# An antibody Fv on thioredoxin, substitution by substitution

Our starting design was an antibody Fv set against the active-site face of a thioredoxin from a Berkelbacteria bacterium.

Target: MSHVTSVTDAEFSTKVLEASKTKPVVVDFWAEWCGPCVAMAPTLEAVSAQFSDQVSFYKHNVDEQPLSPQQYSVMSIPTLIFFKNGLPASQLVGLVEKETLIKQVEQLIG

Starting design: VH: QVQLVQSGSELKKPGASVRISCKASGYTFDKNFINWVRQAPGQGLEWMGWIFVKKAKTTYAQAFTGRFVFSLDTSVNTAYLQINSLEAGDTAVYYCARSDEEAGLAIIYWGQGTLVTVSS VL: QSALTQPPSASGSPGQSVTISCTGTSSEVKSLDYVSWYQQHPGSAPKLIIYEVSKRPSGVPDRFSGSKSGNTASLTVSGLQAEDEADYYCSSIGRNNNLVFGGGTKLTVL

This is the structural model for those sequences.
């Protein structure tokens, strides 16, 4: 079972913003044509599985769902935005290493 | 069984054009990238770029943003590399190769290569 | 010049282990988490032997292993056999969302 599921613009307020008030949420802004986005997917799945009890992970397709990327000023992909308490708390822009992602998730929790 | 079968070798004069075909079979020609990789005689591998098949969206390595054109014909599951205004330095084996998310964009399926020789 | 630097040659005797390095510069390679290794015999297309640093595709013997430390990825061929004589290339994803190959290493089995 994948621990990184899709989230749409319509679902964003509920599944990301409101949900992050009780359990932090990470959103991967991506597109199918983005090579680095596709390369990062296995890393994101592994990390999401490791932290599934503590953090929720979503992916947001910027081609199909353009409103949330615009609202959060996502200028390039991949971009990971980390949400806590209903607000963006941090972000990682570009391709990231697994160790860096883990450290950022640990900071988000703690 | 995934296969990528390329067109045969070509002998060309400088200034001519060549089009190399790469026919895919054994999978859905859809949500993957077809890479083009050049290898000049006695040299290493050189990534030329890729095309994302579903949307025909191309990315070229900087050195290949001119005379080199990637294209598709999805009705026959075929990718193409066209090289215009051939130069002697274009003499190489050209590979098409598939990558997708299952191997983190690693290139698991390779065509057999097409030798293009450019001589006057 | 290549963003991934490999030694031009390596050698070992049958039964020994050989390690081939692949060193990236921070200006051209964003992460070594996505390093792949390819084996190429003369006259043949390259064959994927390692992806995502240390994973082996089905059918690749476990005497091929990969690792990374800092800016260097490594391919180790243990129990060296005559058929391992080939060119070996590393690759990764560069900062411009492109794949890059190392310059290649010719492995000779003595």
């Amino acid at each position: 079972m994948s621990h990184v599921t899709s989230v749409t613009d319509a679902e964003f307020s509920t599944k990301v913003l409101e949900a992050s008030k009780t359990k932090p949420v990470v959103v991967d802004f991506w597109a199918e044509w983005c090579g680095p986005c596709v390369a990062m997917a296995p890393t994101l799945e592994a990390v999401s599985a490791q932290f599934s009890d503590q953090v929720s992970f979503y992916k947001h397709n910027v081609d199909e769902q353009p409103l949330s990327p615009q609202q959060y000023s996502v200028m390039s992909i991949p971009t990971l935005i980390f949400f806590k308490n209903g607000l963006p708390a941090s972000q990682l822009v570009g391709l990231v290493e697994k160790e860096t992602l883990i450290k950022q998730v640990e900071q988000l929790i703690g | 069984q995934v296969q990528l079968v390329q067109s045969g070798s070509e002998l060309k004069k400088p200034g001519a054009s060549v089009r190399i075909s790469c026919k895919a079979s054994g999978y859905t020609f859809d949500k993957n990238f077809i890479n083009w990789v050049r290898q000049a005689p006695g040299q290493g591998l050189e990534w030329m770029g890729w095309i994302f098949v579903k949307k025909a969206k191309t990315t070229y390595a900087q050195a290949f943003t001119g005379r080199f054109v990637f294209s598709l014909d999805t009705s026959v599951n075929t990718a193409y590399l066209q090289i215009n205004s051939l130069e002697a330095g274009d003499t190489a084996v050209y590979y098409c190769a598939r990558s997708d998310e299952e191997a983190g964009l690693a290139i698991i399926y390779w065509g057999q290569g097409t030798l293009v020789t450019v001589s006057s | 010049q290549s963003a991934l630097t490999q030694p031009p040659s390596a050698s070992g005797s049958p039964g020994q282990s050989v390690t081939i390095s692949c060193t990236g510069t921070s200006s051209e390679v964003k992460s070594l988490d996505y390093v792949s290794w390819y084996q190429q015999h003369p006259g043949s297309a390259p064959k994927l032997i390692i992806y995502e640093v240390s994973k082996r595709p089905s059918g690749v013997p476990d005497r091929f292993s990969g690792s990374k430390s800092g800016n260097t990825a490594s391919l180790t061929v243990s129990g060296l056999q005559a058929e391992d004589e080939a060119d070996y290339y590393c690759s990764s994803i560069g900062r411009n969302n492109n794949l890059v190959f190392g310059g290649g290493t010719k492995l000779t089995v003595l």

Every structure and binding effect here was computed, and none was measured. Binder residues carry HC or LC, for heavy or light chain, and are numbered sequentially along each; residues without a prefix are the target's.

The heavy chain covered target Trp33 and Gly35 and formed salt bridges to Glu32 and Asp63. The light chain lay across the helix from Pro36 to Pro42 and reached the loop around Leu95. Each trial began from the baseline, the best design up to then.

## Trial 1

We began with phenylalanine in place of HC Leu105, glutamate in place of LC Asp33 and arginine in place of LC Tyr34. The leucine had touched target Gly35, Val38 and Ala39, the aspartate had hydrogen-bonded to the Lys98 backbone, and the tyrosine had covered Ala39, Met40 and Leu95.

In the prediction, the set appeared severely detrimental to binding. No reliable pose emerged; perhaps arginine's charge suited that nonpolar patch poorly.

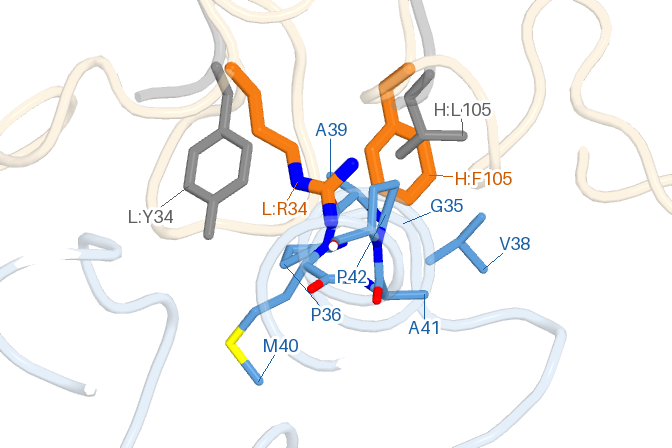
LC Arg34 and HC Phe105 overlaid on the earlier pose near target Val38, Ala39 and Met40, with old side chains gray, new ones orange and target residues blue. The close-ups each come from a single predicted structure, whose polar contacts are dashed; the text follows the consensus of the predictions, so the two can differ.

## Trial 2

Next came methionine in place of LC Tyr34, glutamate in place of LC Ile93 and valine in place of LC Asn97. The latter two residues had rested on target Pro36, the isoleucine also on Leu95.

Following these substitutions, the complex showed greatly impaired predicted binding. Its arrangement was uncertain, though burying a carboxylate against proline and leucine would plausibly be costly.

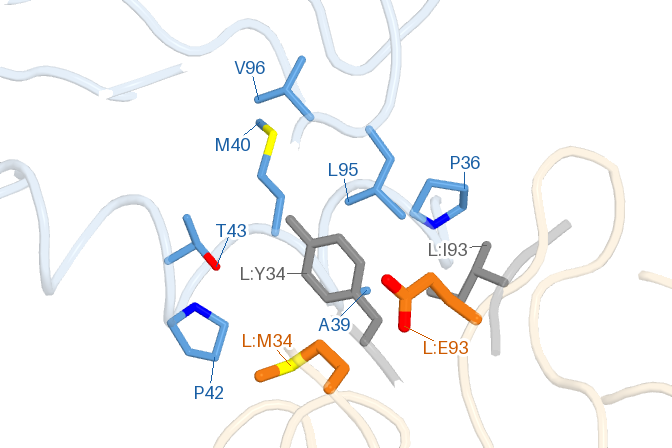
LC Met34 and LC Glu93 near target Pro36, Met40 and Leu95.

## Trial 3

This variant had proline in place of HC Phe52, phenylalanine in place of HC Leu105 and glutamate in place of LC Leu32. HC Phe52 had lain against target Glu32 and Trp33, while LC Leu32 only grazed Glu97.

It was expected to bind far less avidly than the baseline and could not be placed reliably. Losing the ring beside Trp33 may have contributed.

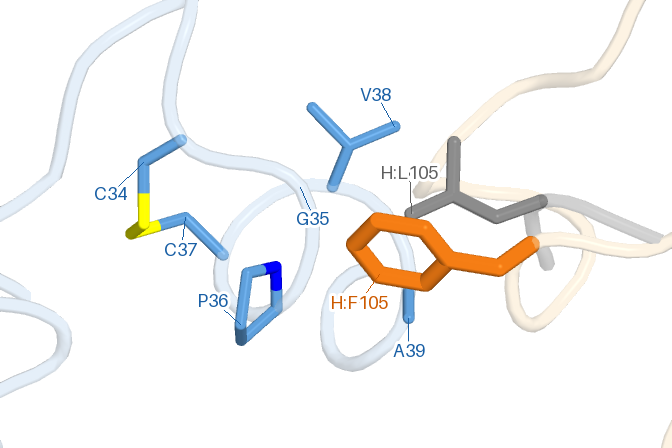
HC Phe105 overlaid on the earlier pose near target Gly35, Val38 and Ala39.

## Trial 4

Here we had arginine in place of HC Lys31, the salt-bridge partner of target Glu32, and glutamate in place of both HC Phe52 and the noncontacting HC Asp100.

The combination appeared highly detrimental to modelled binding. Without a trustworthy pose, we could only suspect repulsion between HC Glu52 and target Glu32.

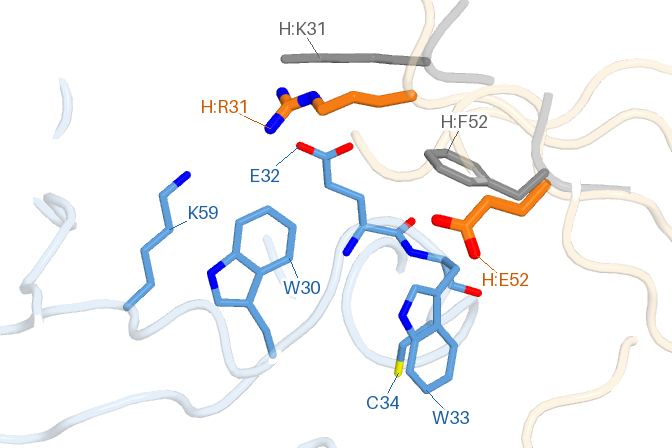
HC Glu52 and HC Arg31 overlaid on the earlier pose near target Glu32 and Trp33.

## Trial 5

Then came phenylalanine in place of HC Gly104, glutamate in place of HC Leu105 and phenylalanine in place of LC Tyr34. All three positions bordered target Ala39, and the tyrosine also hydrogen-bonded to the Val96 backbone.

Following these changes, predicted binding fell sharply, with no dependable pose. Added bulk, buried charge or the missing hydroxyl could each have been responsible.

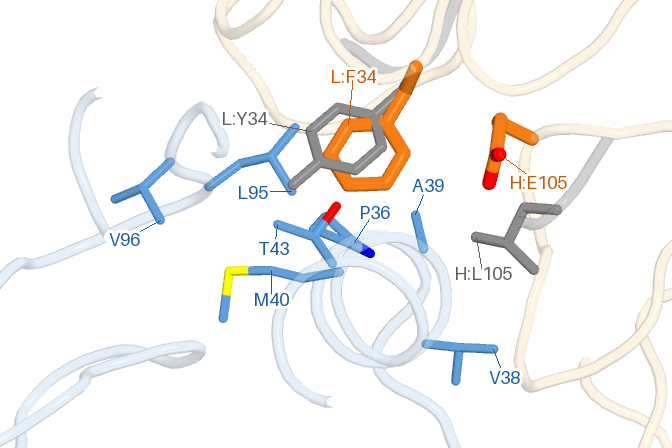
LC Phe34 and HC Glu105 overlaid on the earlier pose near target Val38, Ala39 and Val96.

## Trial 6

A single substitution put asparagine in place of LC Ser31, which had touched target Glu97.

This binder was expected to bind about as avidly as the baseline, which stayed. The asparagine added contact with Leu95 and a hydrogen bond to the Val96 backbone, but LC Tyr34 traded its own bond there for one to Thr43, and heavy-chain packing on Val38 diminished. Gains and losses apparently cancelled.

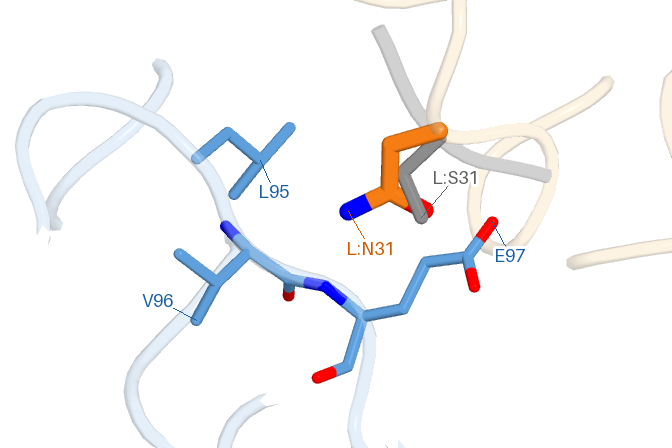
LC Asn31 beside target Leu95, Val96 and Glu97.

## Trial 7

Now consider tryptophan in place of LC Ile93, the residue against target Pro36 and Leu95.

It appeared strongly beneficial to predicted binding and became the baseline. The indole kept both contacts and reached Gly35 and Ala39, probably filling this nonpolar patch more completely. Nearby, LC Lys30 met target Gly94, and hydrogen bonds formed from the LC Leu32 backbone to Glu97 and from LC Tyr34 to Thr43.

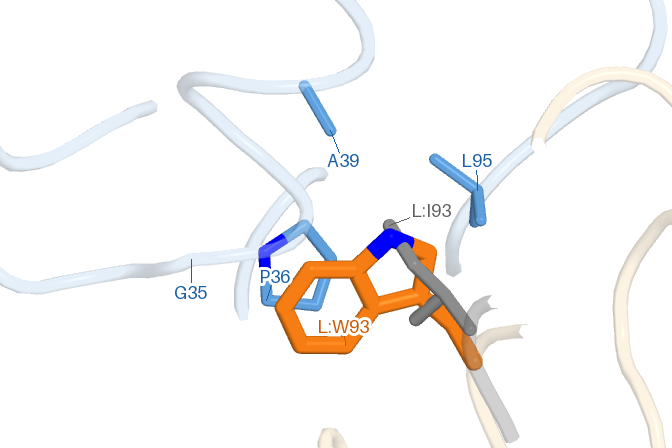
LC Trp93 against target Gly35, Pro36, Ala39 and Leu95.

## Trial 8

We then had threonine in place of HC Asp30, which lacked steady contact, glycine in place of LC Lys30, which touched target Gly94, and valine in place of the new LC Trp93.

Following these substitutions, the complex showed impaired predicted binding, so the baseline stood. Valine retained Pro36, Ala39 and Leu95 but missed Gly35, glycine scarcely reached the target, and the LC Leu32 bond disappeared. Reduced coverage was a plausible cause.

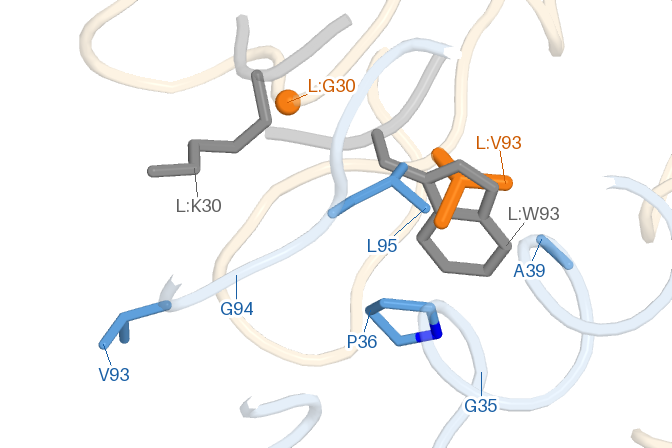
LC Val93 and LC Gly30 near target Pro36, Gly94 and Leu95.

## Trial 9

Glycine in place of LC Lys30 and valine in place of LC Trp93 returned, now with asparagine in place of LC Arg95, which had no steady contact.

This binder was expected to bind more avidly than the baseline, and replaced it. Valine packed as in the previous trial, but LC Asn95 hydrogen-bonded to the backbone of target Leu95. That bond may have outweighed the lost bulk, although the two trials also differed at HC position 30.

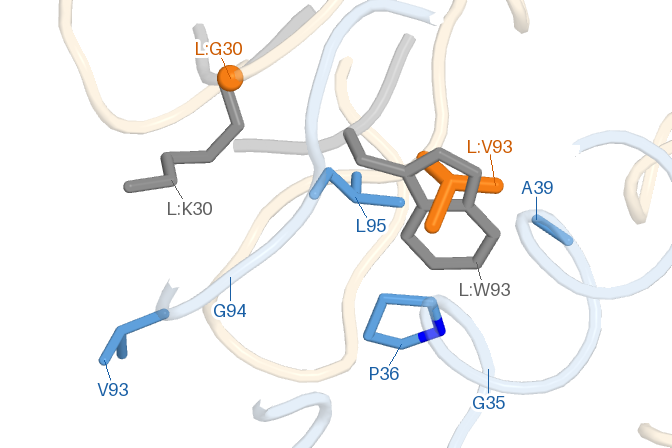
LC Val93 and LC Gly30 near target Pro36, Ala39 and Leu95.

## Trial 10

Next were tyrosine in place of HC Trp50, arginine in place of HC Gly104 and tryptophan in place of LC Tyr34. The old residues had respectively covered target Gly35, brushed Ala39, and bonded to Thr43 while packing around Met40.

The trio appeared very detrimental to computed binding and yielded no credible pose. Larger side chains may have crowded the target helix.

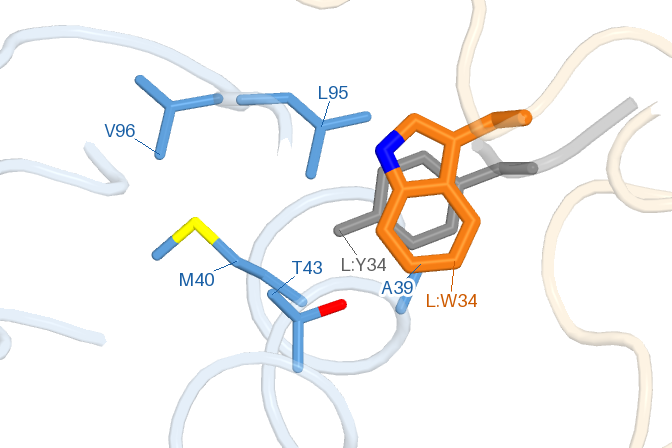
LC Trp34 near target Ala39, Met40, Thr43 and Leu95.

## Trial 11

The heavy chain received histidine in place of Asn32, asparagine in place of Glu101 and methionine in place of Ala103. Only the glutamate had steadily touched the target, at Val38.

Following these substitutions, the complex showed improved predicted binding, and all three were kept. HC Asn101 still met Val38, and nothing new formed. Removing charge beside a valine might have helped, but the contacts did not explain the gain.

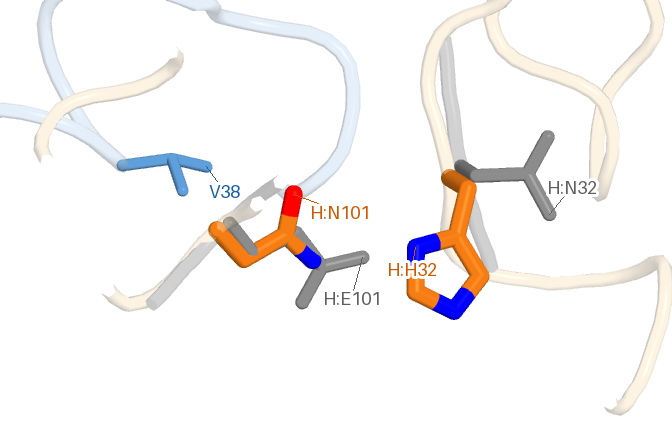
HC Asn101 and HC His32, shown with target Val38.

## Trial 12

This trial isolated alanine in place of LC Val93, which had contacted target Pro36, Ala39 and Leu95.

The binder was expected to bind much less avidly than the baseline. Alanine lost Pro36 and only skimmed the other two, while LC Asn97 lost a hydrogen bond to the target Trp33 backbone. A methyl group was presumably too small for the space.

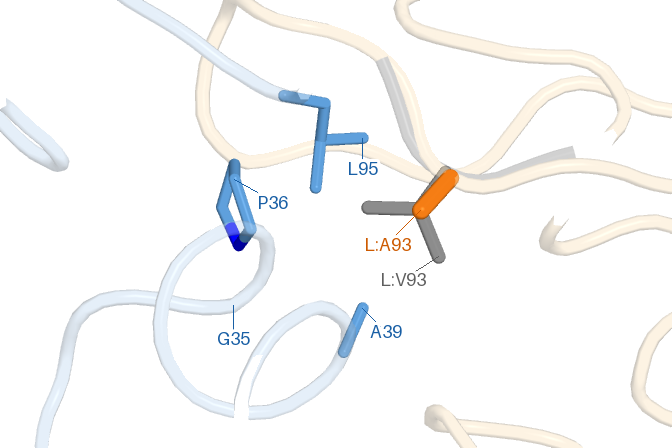
LC Ala93 facing target Pro36, Ala39 and Leu95.

## Trial 13

We next had proline in place of HC Gly104, phenylalanine in place of HC Leu105 and glutamate in place of LC Asp33. The first two positions faced the target helix around Ala39; the aspartate bonded to the Lys98 backbone despite the like charge of nearby Glu97.

These appeared markedly detrimental to predicted binding. Both rings found helix contacts, but glutamate lost the backbone bond while remaining near Glu97, and LC Tyr34 lost Met40 and Thr43. The added bulk may have displaced it.

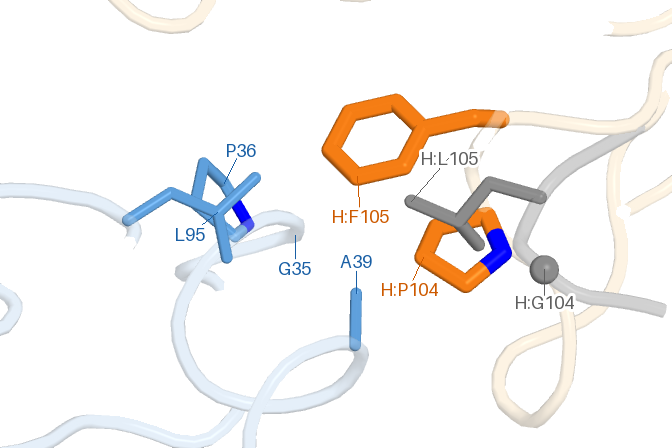
HC Phe105 and HC Pro104 near target Gly35, Pro36 and Ala39, with the old binder overlaid on the new pose.

## Trial 14

Here came threonine in place of both HC Asp30 and HC Ser99, and alanine in place of LC Val53. None had steady target contact.

Following these substitutions, modelled binding improved, giving a new baseline. The replacements made no steady contact either, so any effect was presumably indirect, perhaps through loop shape.

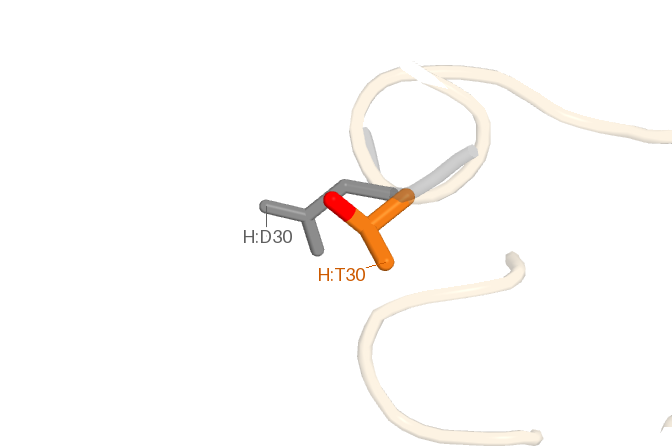
Threonine in place of HC Asp30, with no target residue close enough to draw.

## Trial 15

Other noncontacting positions received tyrosine in place of HC His32, leucine in place of LC Pro57 and tyrosine in place of LC Leu99.

This binder was expected to bind roughly as avidly as the baseline, which was retained. The new side chains likewise failed to engage the target.

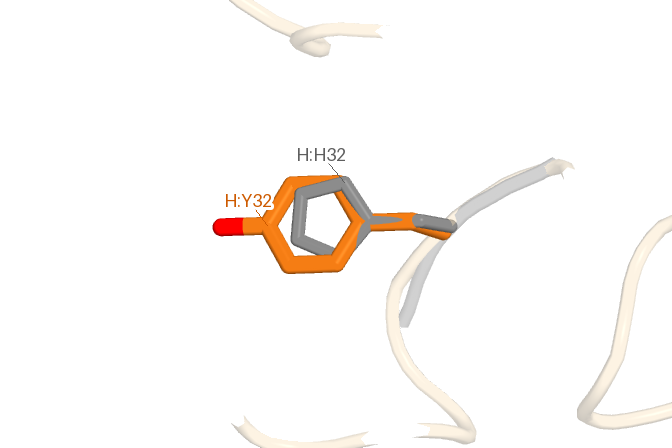
Tyrosine in place of HC His32, with no target residue close enough to draw.

## Trial 16

The light chain received serine in place of Asp33, asparagine in place of Val93 and valine in place of Gly94. The aspartate had bonded to the target Lys98 backbone, the valine had rested on Pro36, and the glycine had grazed Pro36 and Leu95.

The set appeared heavily detrimental to predicted binding. Serine hydrogen-bonded to Glu97, but the bonds to the target Lys98 and Leu95 backbones vanished. Polar LC Asn93 probably suited Pro36 and Leu95 poorly, and replacing glycine may have distorted the loop.

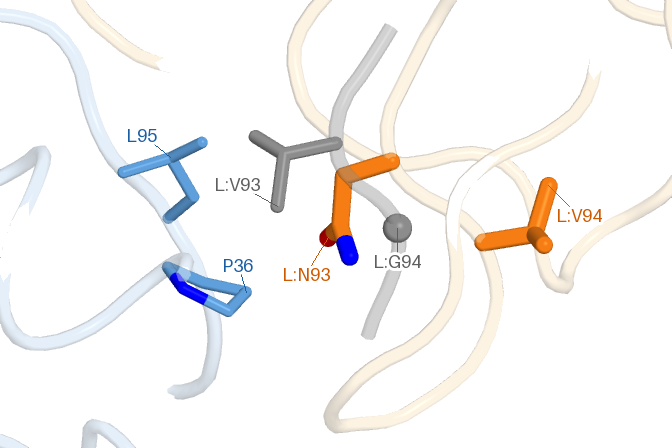
LC Asn93 and LC Val94 near target Pro36 and Leu95, with the old binder overlaid on the new pose.

## What this target wanted

The best design came from trial 14, with a confidently modelled interface and far better predicted binding than the start. It carried HC Thr30, His32, Thr99, Asn101 and Met103, and LC Gly30, Ala53, Val93 and Asn95.

Final design: VH: QVQLVQSGSELKKPGASVRISCKASGYTFTKHFINWVRQAPGQGLEWMGWIFVKKAKTTYAQAFTGRFVFSLDTSVNTAYLQINSLEAGDTAVYYCARTDNEMGLAIIYWGQGTLVTVSS VL: QSALTQPPSASGSPGQSVTISCTGTSSEVGSLDYVSWYQQHPGSAPKLIIYEASKRPSGVPDRFSGSKSGNTASLTVSGLQAEDEADYYCSSVGNNNNLVFGGGTKLTVL

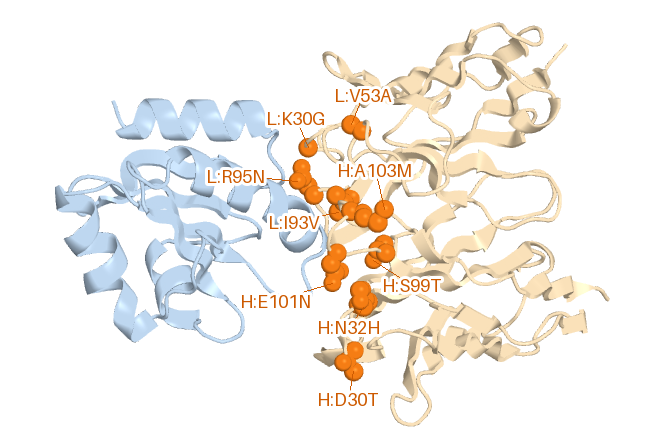
The final complex, with the target pale blue, the binder pale orange and side chains differing from the start as orange spheres.

The predictions favored a nonpolar side chain larger than alanine at LC position 93, against target Pro36: tryptophan, or valine accompanied by LC Asn95. Around it, they favored short polar side chains bonding to target backbone, namely LC Asp33, Asn95 and Asn97. The aromatic HC Phe33, Trp50 and Phe52 covered target Trp33 and Gly35, while HC Lys54 and Lys55 paired with Glu32 and Asp63.

They also favored keeping LC Tyr34, with its ring on target Ala39, Met40 and Leu95 and its hydrogen bond to Thr43, along with HC Phe52, Gly104 and Leu105. Every variant replacing one of these fared far worse, though none was changed alone. What the predictions suggested avoiding was charge on the nonpolar patch, extra heavy-chain bulk against the helix, and too small a side chain over Pro36.